Student: How does a helical minibinder grip a site that mixes greasy side chains and proline-rich loops with histidines and charged groups? The target is a ChrR-like cupin domain-containing protein from Micromonosporaceae.

Target sequence: MDRLTMLDSAEIDRLPWWPVPGCPGVAAKDLWSAGDQHDALISYRPGCCTPGRPHLTAHQHIWVVAGSAMIAGRTAAAGSYLHVPPRTAHPITAGPQGCLLLQIHRPLPHGGEHPPTLG

Starting binder, 79 residues: GREEKLRKLKEVERTLEGEIRELEEDLRKAREEDRDNIKLFIAVLKWMLELIRGAIRRLERGEPGSEEEAEAYIRLAIL

Predicted structure:
């Protein structure tokens, strides 16, 4: 049975940051998970980056919570949303004030690929 | 605990292995303009896989700091 999960800002502030290996100045904070689904905040110091490697079997959704970032060649300010389909690279470089992103990671169902309906 | 982290690392290992195989297949079929990016991401995934395998070994041995290391590498792989 799924239950409502709510974290207020004080509760979120108390959760730990985990440094991202190989990405200096980038850290993650886990908000929620169920199985291989995962929601996290990702904090970037100014100018810091991640390679945006494609996830071959997952969708990701990204909201810019604070600051700004260049994502896949476009500038995204706070309030921006993007959907990252499977197999899609999305390199990220934080803007001059850094950024905070909400990352929502949703793997495809195991064995559930369907052919296109239009052929 | 340690057993939970080990299970998560092994799941990440399997996912990375499958993703590398898929990208290597994609590379064989790729258009010229796509090949360099596919090669780059194969290299990134292989680098991550090496880190994950090392973390698994250290966690299985019970080395100092291996549990914290495991958490960091799990996060890297999802990013």

Tutor: It has to cover the nonpolar surfaces while finding partners for the polar groups it buries. All structures and binding effects here are inferred by computation, not observed.

Student: Each trial edits the working design, the best binder so far. How should p.Ala72Met, p.Ile78Thr and p.Leu79His together rank against the start?

Tutor: Far below it in predicted binding. Originally, binder Ala72 touches target Pro21, Ile78 meets target His38 and His105, and Leu79 rests against target Val20 and Ile42. Making the last two polar may spoil that packing, but the variant has no reliable pose, and no edit is isolated.

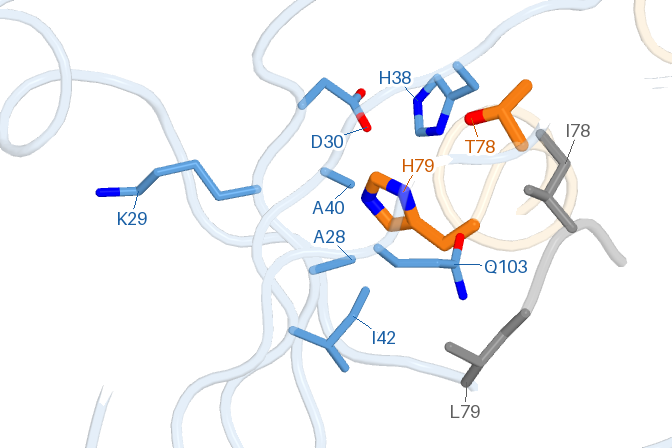
Edits p.Leu79His and p.Ile78Thr overlaid on the earlier pose near target His38 and Ile42, with old side chains gray, new ones orange and target residues blue. Dashes in these pictures mark polar contacts in a single prediction; the description keeps to bonds found in a majority of the models.

Student: Do p.Glu19Trp and p.Leu79Ile improve recognition of the target?

Tutor: No, predicted recognition worsens greatly. Binder Glu19 forms a salt bridge with target Arg53 and a hydrogen bond to the target's Leu56 backbone. Tryptophan removes that charge, while isoleucine reshapes the binder's tip. Either could matter, and the variant cannot be placed with confidence.

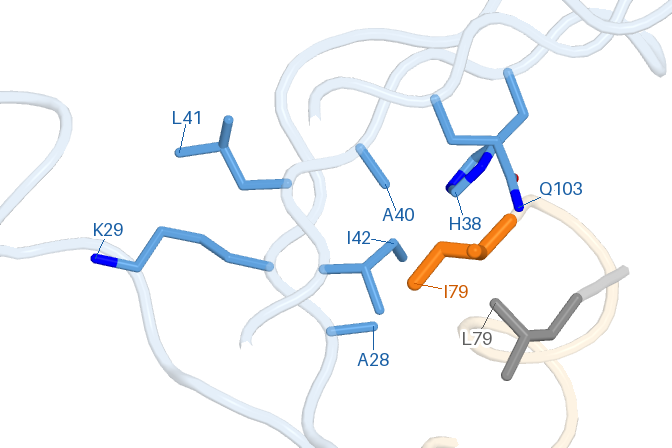
Edit p.Leu79Ile overlaid on the earlier pose near target Ala28, His38 and Ile42.

Student: Do p.Leu23Ala, p.Met48His and p.Ala77Phe improve complementarity?

Tutor: No, modelled binding is much worse. Binder Leu23 leans on target Leu56, while binder Met48 grazes target Arg53, which hydrogen-bonds to the binder's Ala77 backbone. Lost packing or crowding is plausible, though there is no dependable structure to check.

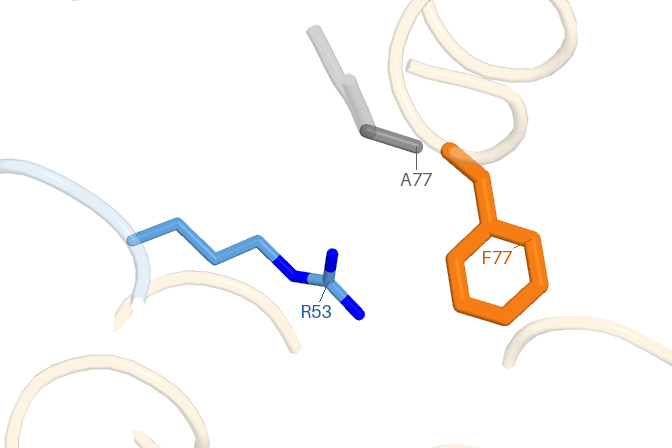
Edit p.Ala77Phe beside target Arg53.

Student: Is combining p.Glu22Gln, p.Met48Asp and p.Ala72Trp an improvement or a regression?

Tutor: A large predicted regression. The binder gives up Glu22's salt bridge to target Arg87, puts a charge in place of greasy Met48, and adds bulk beside target Pro21. The new contacts are uncertain, so the cause stays open.

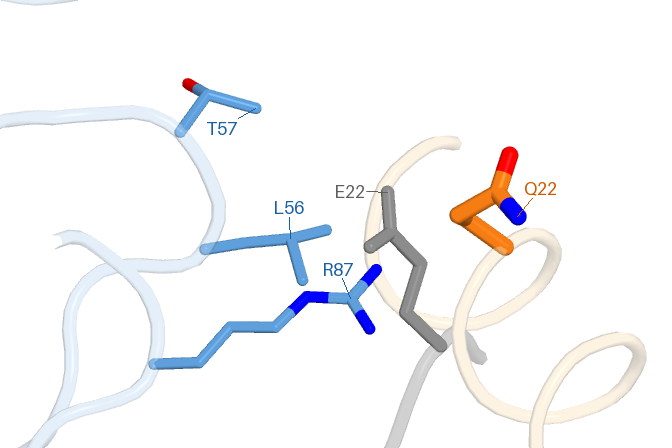
Edit p.Glu22Gln near target Leu56 and Arg87.

Student: Where does p.Asp26Trp rank?

Tutor: About level with the working design in predicted binding, so it is not kept. Binder Asp26 pairs with target Arg87, which tryptophan only brushes, and binder Leu79 loses its backbone hydrogen bond to target His55. The salt bridge appears dispensable.

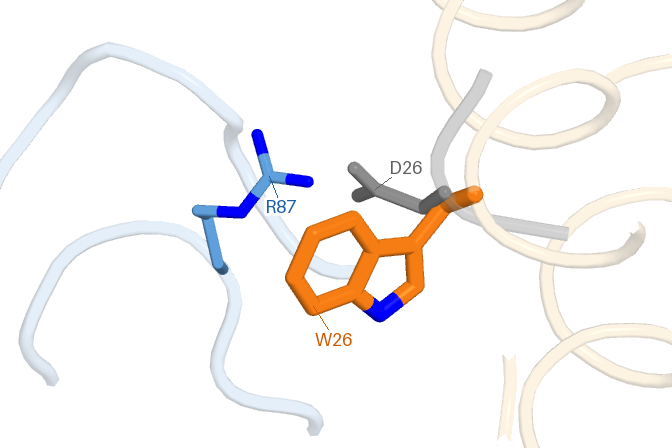
Edit p.Asp26Trp beside target Arg87.

Student: Is recognition better with p.Val44Phe and p.Ala77Leu?

Tutor: No, it is predicted to be far poorer. Binder Val44 and Ala77 both sit by target Arg53, so enlarging both may crowd it, but no trustworthy pose shows this.

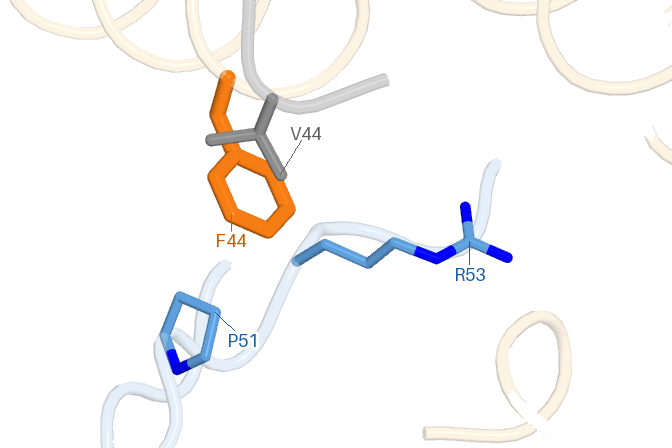
Edit p.Val44Phe near target Pro51 and Arg53.

Student: Does p.Ala72Asp make the interface more complementary?

Tutor: Yes, predicted binding improves greatly, and the edit enters the working design. On the binder's third helix, alanine touches only target Pro21, whereas aspartate also reaches target Trp18. On the second helix, Phe41 gains contact with target Thr88, and Val44 and Leu45 with target Pro54. No new salt bridge appears, so the benefit may come from how the whole binder settles.

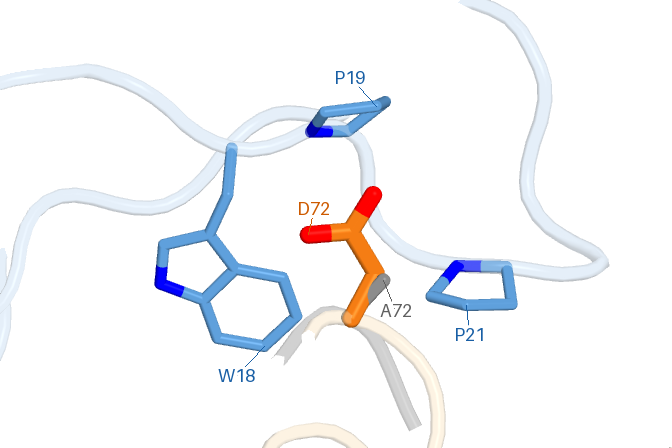
Edit p.Ala72Asp near target Trp18, Pro19 and Pro21.

Student: Is p.Ala77Phe alone a step forward or back?

Tutor: A step back, by prediction. The binder keeps its backbone hydrogen bond to target Arg53 and adds ring packing there, while binder Ile78 gains a backbone bond to target His105. These added contacts do not explain the decline.

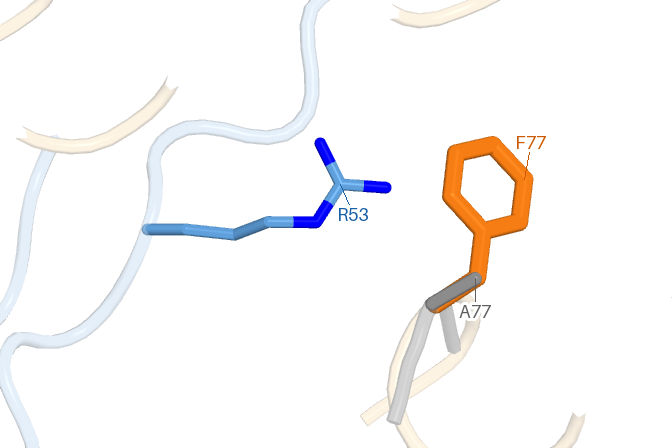
Edit p.Ala77Phe beside target Arg53.

Student: How does p.Leu79Gly compare with the working design?

Tutor: Its computed binding falls far below. The binder's terminal leucine now nestles against target Trp18, Val20 and Ile42, with backbone hydrogen bonds to target His55 and Gln60. Glycine removes the side chain and adds flexibility, and no convincing pose remains. This single edit suggests that the leucine is an anchor.

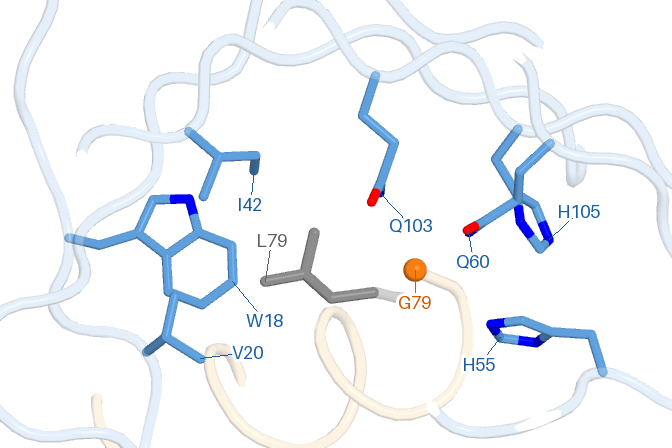
Edit p.Leu79Gly among target Trp18, Val20, Ile42, His55 and Gln60.

Student: Does p.Leu76Phe improve recognition?

Tutor: No, predicted recognition is essentially unaffected, and leucine stays. The ring adds target Val20 to the existing Pro21 contact, and binder Leu79 gains a backbone bond to target Gln103. Binder Asp72 loses target Pro21, however, so the changes may cancel.

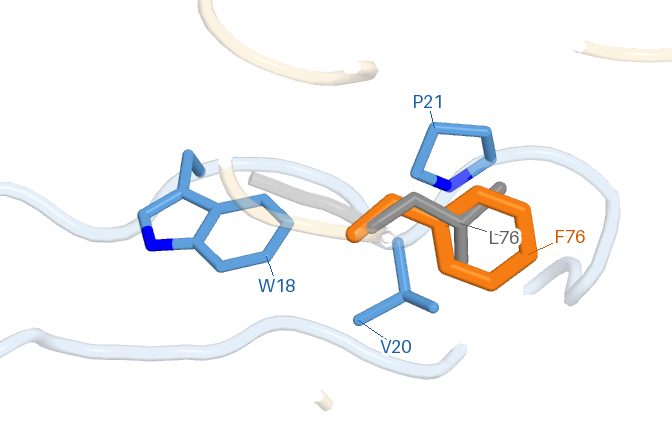
Edit p.Leu76Phe near target Trp18, Val20 and Pro21.

Student: Do p.Ala77Ile and p.Leu79Val improve the fit?

Tutor: No, modelled binding is about unchanged, and neither is kept. Binder Ile77 preserves the backbone bond to target Arg53. Binder Val79 holds target Val20 and His55 but lets go of Trp18, Ile42 and Gln60. A smaller aliphatic tip thus seems tolerable, at least in this pairing.

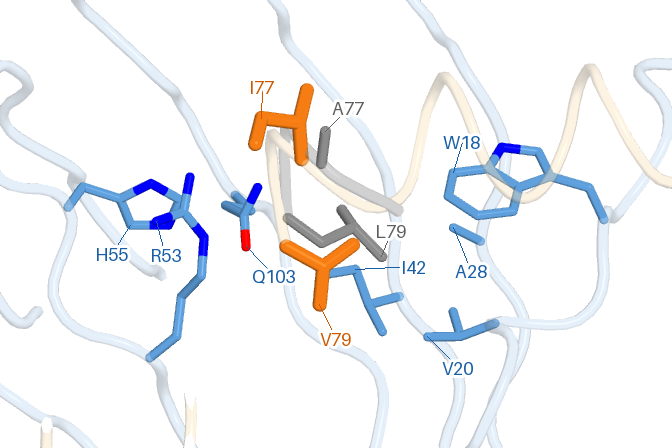
Edits p.Leu79Val and p.Ala77Ile near target Val20, Arg53 and His55.

Student: Are p.Asp36Glu, p.Leu76Trp and p.Ile78Arg an improvement or a regression?

Tutor: A predicted improvement, and all three are carried forward. Binder Trp76 spans target Trp18, Val20 and Pro21, where leucine meets only the proline. Binder Arg78 gives up isoleucine's packing on target His38 and His105, and its backbone now bonds to that His38. Binder residue 36 has no lasting contact either way. The broad indole covering a nonpolar loop is an attractive explanation, but the credit cannot be divided.

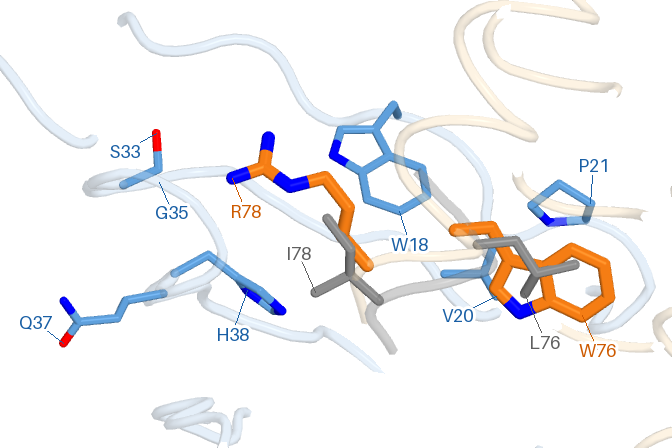
Edits p.Ile78Arg and p.Leu76Trp near target Trp18, Val20, Pro21 and His38.

Student: Where does a variant with p.Leu23Ile, p.Asp26Ser and p.Leu79Lys rank?

Tutor: Far below the working design in expected binding. Binder Ile23 still meets target Leu56, while Ser26 forfeits the salt bridge to target Arg87. Binder Lys79 touches target Trp18 and His38, but lacks leucine's packing on target Ala28 and Ile42 and its backbone bonds. Since losing Asp26 is tolerated earlier, a charge at the greasy tip is the likeliest cause.

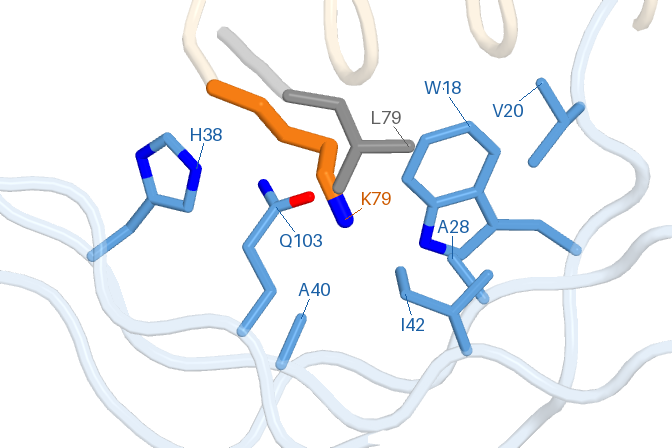
Edit p.Leu79Lys near target Trp18, Ala28, His38 and Ile42.

Student: Do p.Trp47Lys and p.Leu79Phe give better recognition?

Tutor: No, predicted recognition drops sharply. Binder Trp47 lies against target Gly22 and Pro51, whereas lysine finds no steady partner. Binder Phe79 keeps leucine's packing and adds target His38 and Ala40, though its bond to target Gln103 goes. The missing tryptophan, an oversized tip or both could be responsible.

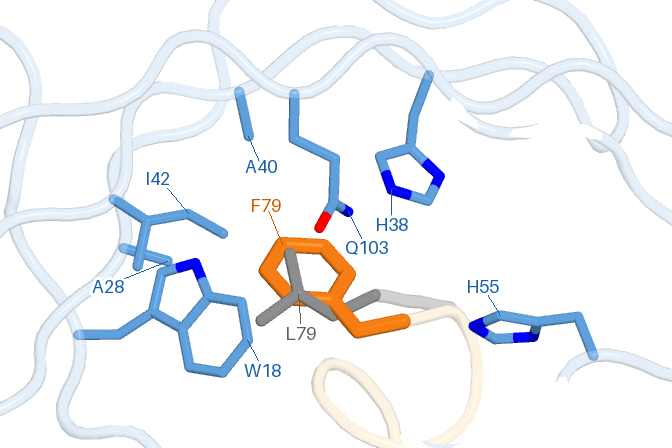
Edit p.Leu79Phe among target Trp18, His38, Ala40 and Ile42.

Student: Is complementarity improved by p.Met48Trp and p.Arg78Tyr?

Tutor: No, computed binding is much weaker. Binder Met48 rests on target Arg53, and binder Arg78 bonds through its backbone to target His38. Rigid rings may fit poorly where these flexible chains sit, but the variant's placement is too uncertain to tell.

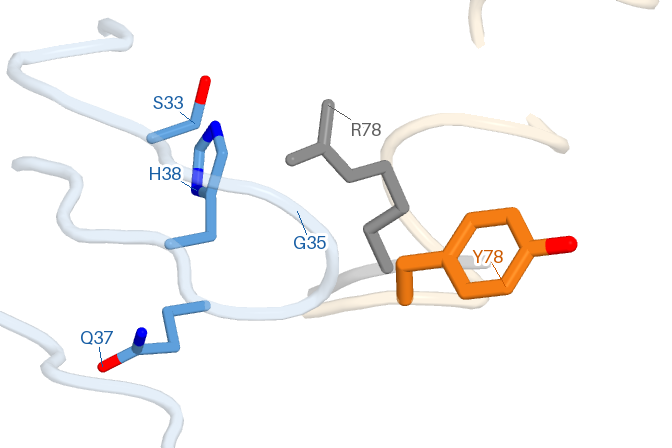
Edit p.Arg78Tyr near target Ser33, Gly35 and His38.

Student: Do p.Arg75Phe and p.Trp76Thr amount to a gain or a loss?

Tutor: A large loss in predicted binding. Binder Phe75 keeps target Trp18 and adds Ala28, but lies against target Asp30 without arginine's salt bridge. Binder Thr76 no longer reaches target Trp18, and binder Leu79 slips off target Ile42. A carboxylate covered by a nonpolar ring and thinner packing may both contribute.

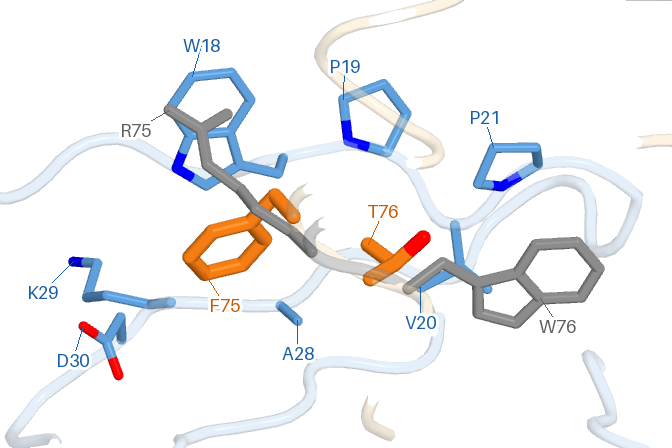
Edits p.Trp76Thr and p.Arg75Phe near target Trp18, Val20, Pro21 and Asp30.

Student: How should p.Leu23Lys, p.Asp26Leu and p.Phe41Asp together be ranked?

Tutor: Far below the working design, by prediction, with no credible pose. Binder Leu23 covers target Leu56, and binder Phe41 covers target Pro54, Arg87, Thr88 and Ala89. Burying charges at those spots could be costly, and binder Asp26's salt bridge goes too.

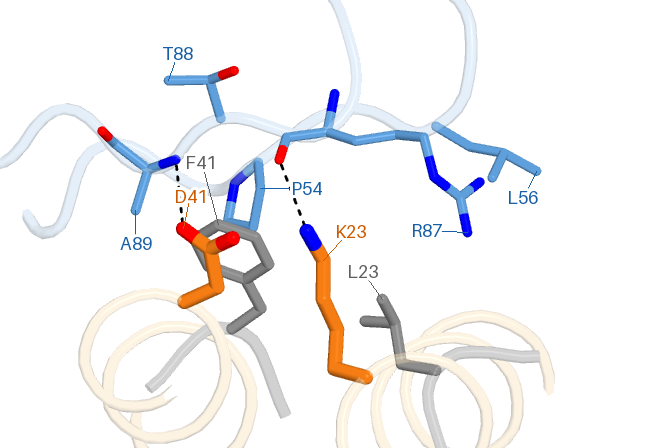
Edits p.Phe41Asp and p.Leu23Lys near target Pro54, Leu56, Arg87 and Ala89.

Student: Do p.Glu22Arg and p.Phe41Asn improve recognition?

Tutor: Yes, predicted recognition improves, and both join the working design. Binder Asn41 still touches target Pro54 and now hydrogen-bonds to the backbone of target Arg87 and Ala89, while binder Leu40 gains contact with that alanine. Unlike aspartate, a neutral amide can donate hydrogen bonds, which may suit this loop, though neither edit is isolated. Binder Arg22 keeps target Leu56 but loses the salt bridge to target Arg87. The bridges from binder Glu19 to target Arg53 and binder Arg75 to target Asp30 also disappear.

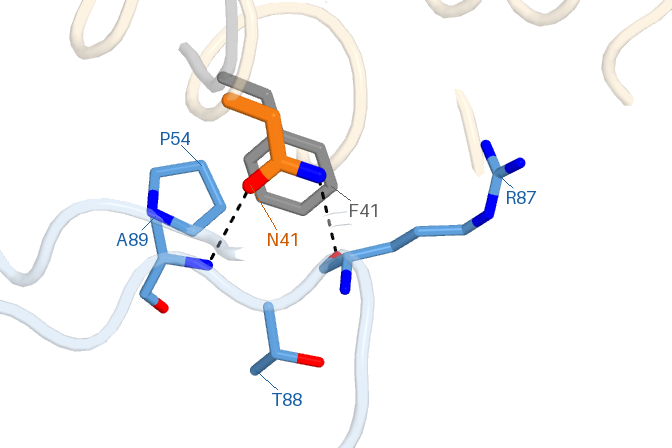
Edit p.Phe41Asn near target Pro54, Arg87, Thr88 and Ala89.

Student: Do p.Glu11Ser and p.Leu51Phe improve complementarity?

Tutor: No, predicted binding is about the same, so neither is adopted. Binder residue 11 has no persistent target contact before or after. Binder Phe51 settles against target Gly22, which leucine only skims, without evident benefit.

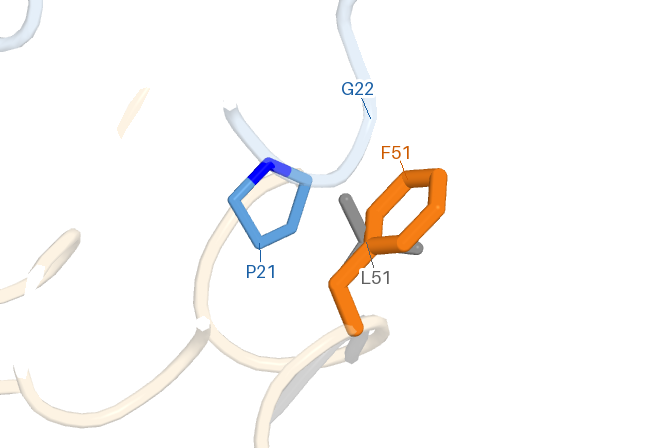
Edit p.Leu51Phe beside target Pro21 and Gly22.

Student: Which design is best overall?

Tutor: The one carrying p.Glu22Arg, p.Asp36Glu, p.Phe41Asn, p.Ala72Asp, p.Leu76Trp and p.Ile78Arg. It is predicted to bind far better than the start, with a confidently modelled interface.

Its sequence: GREEKLRKLKEVERTLEGEIRRLEEDLRKAREEDRENIKLNIAVLKWMLELIRGAIRRLERGEPGSEEEAEDYIRWARL

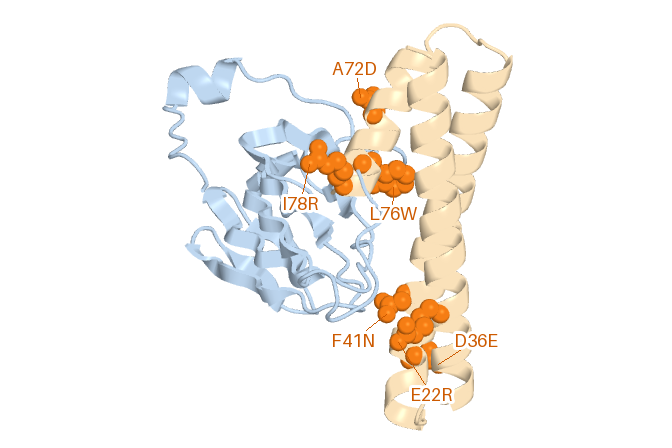
The whole final complex, with the target pale blue, the binder pale orange and side chains that differ from the start as orange spheres.

Student: What does this target want from a binder?

Tutor: The predictions favor an aliphatic anchor at the binder's tip. Leu79 sits against target Trp18, Ala28 and Ile42, with its backbone bonded to target His55, Gln60 and Gln103. On the third helix they favor Asp72, the only individually demonstrated gain, and, within combined edits, a broad Trp76 over target Trp18, Val20 and Pro21, with Arg75 and Arg78 nearby. Alanine suits binder position 77 beside target Arg53, although isoleucine passes in one pairing.

On the second helix, the favored design has nonpolar Val44, Leu45, Trp47 and Met48 against the target loop from Pro51 to Pro54, and Asn41 offering hydrogen bonds to the target backbone at Arg87 and Ala89. On the first helix, Leu23 helps cover target Leu56.

The predictions argue against glycine at binder position 79 and phenylalanine at 77. More tentatively, they disfavor charges at binder positions 23, 41, 47, 48 and 79, and extra aromatic bulk around target Arg53. Several salt bridges appear expendable, and added contacts alone do not ensure better predicted binding.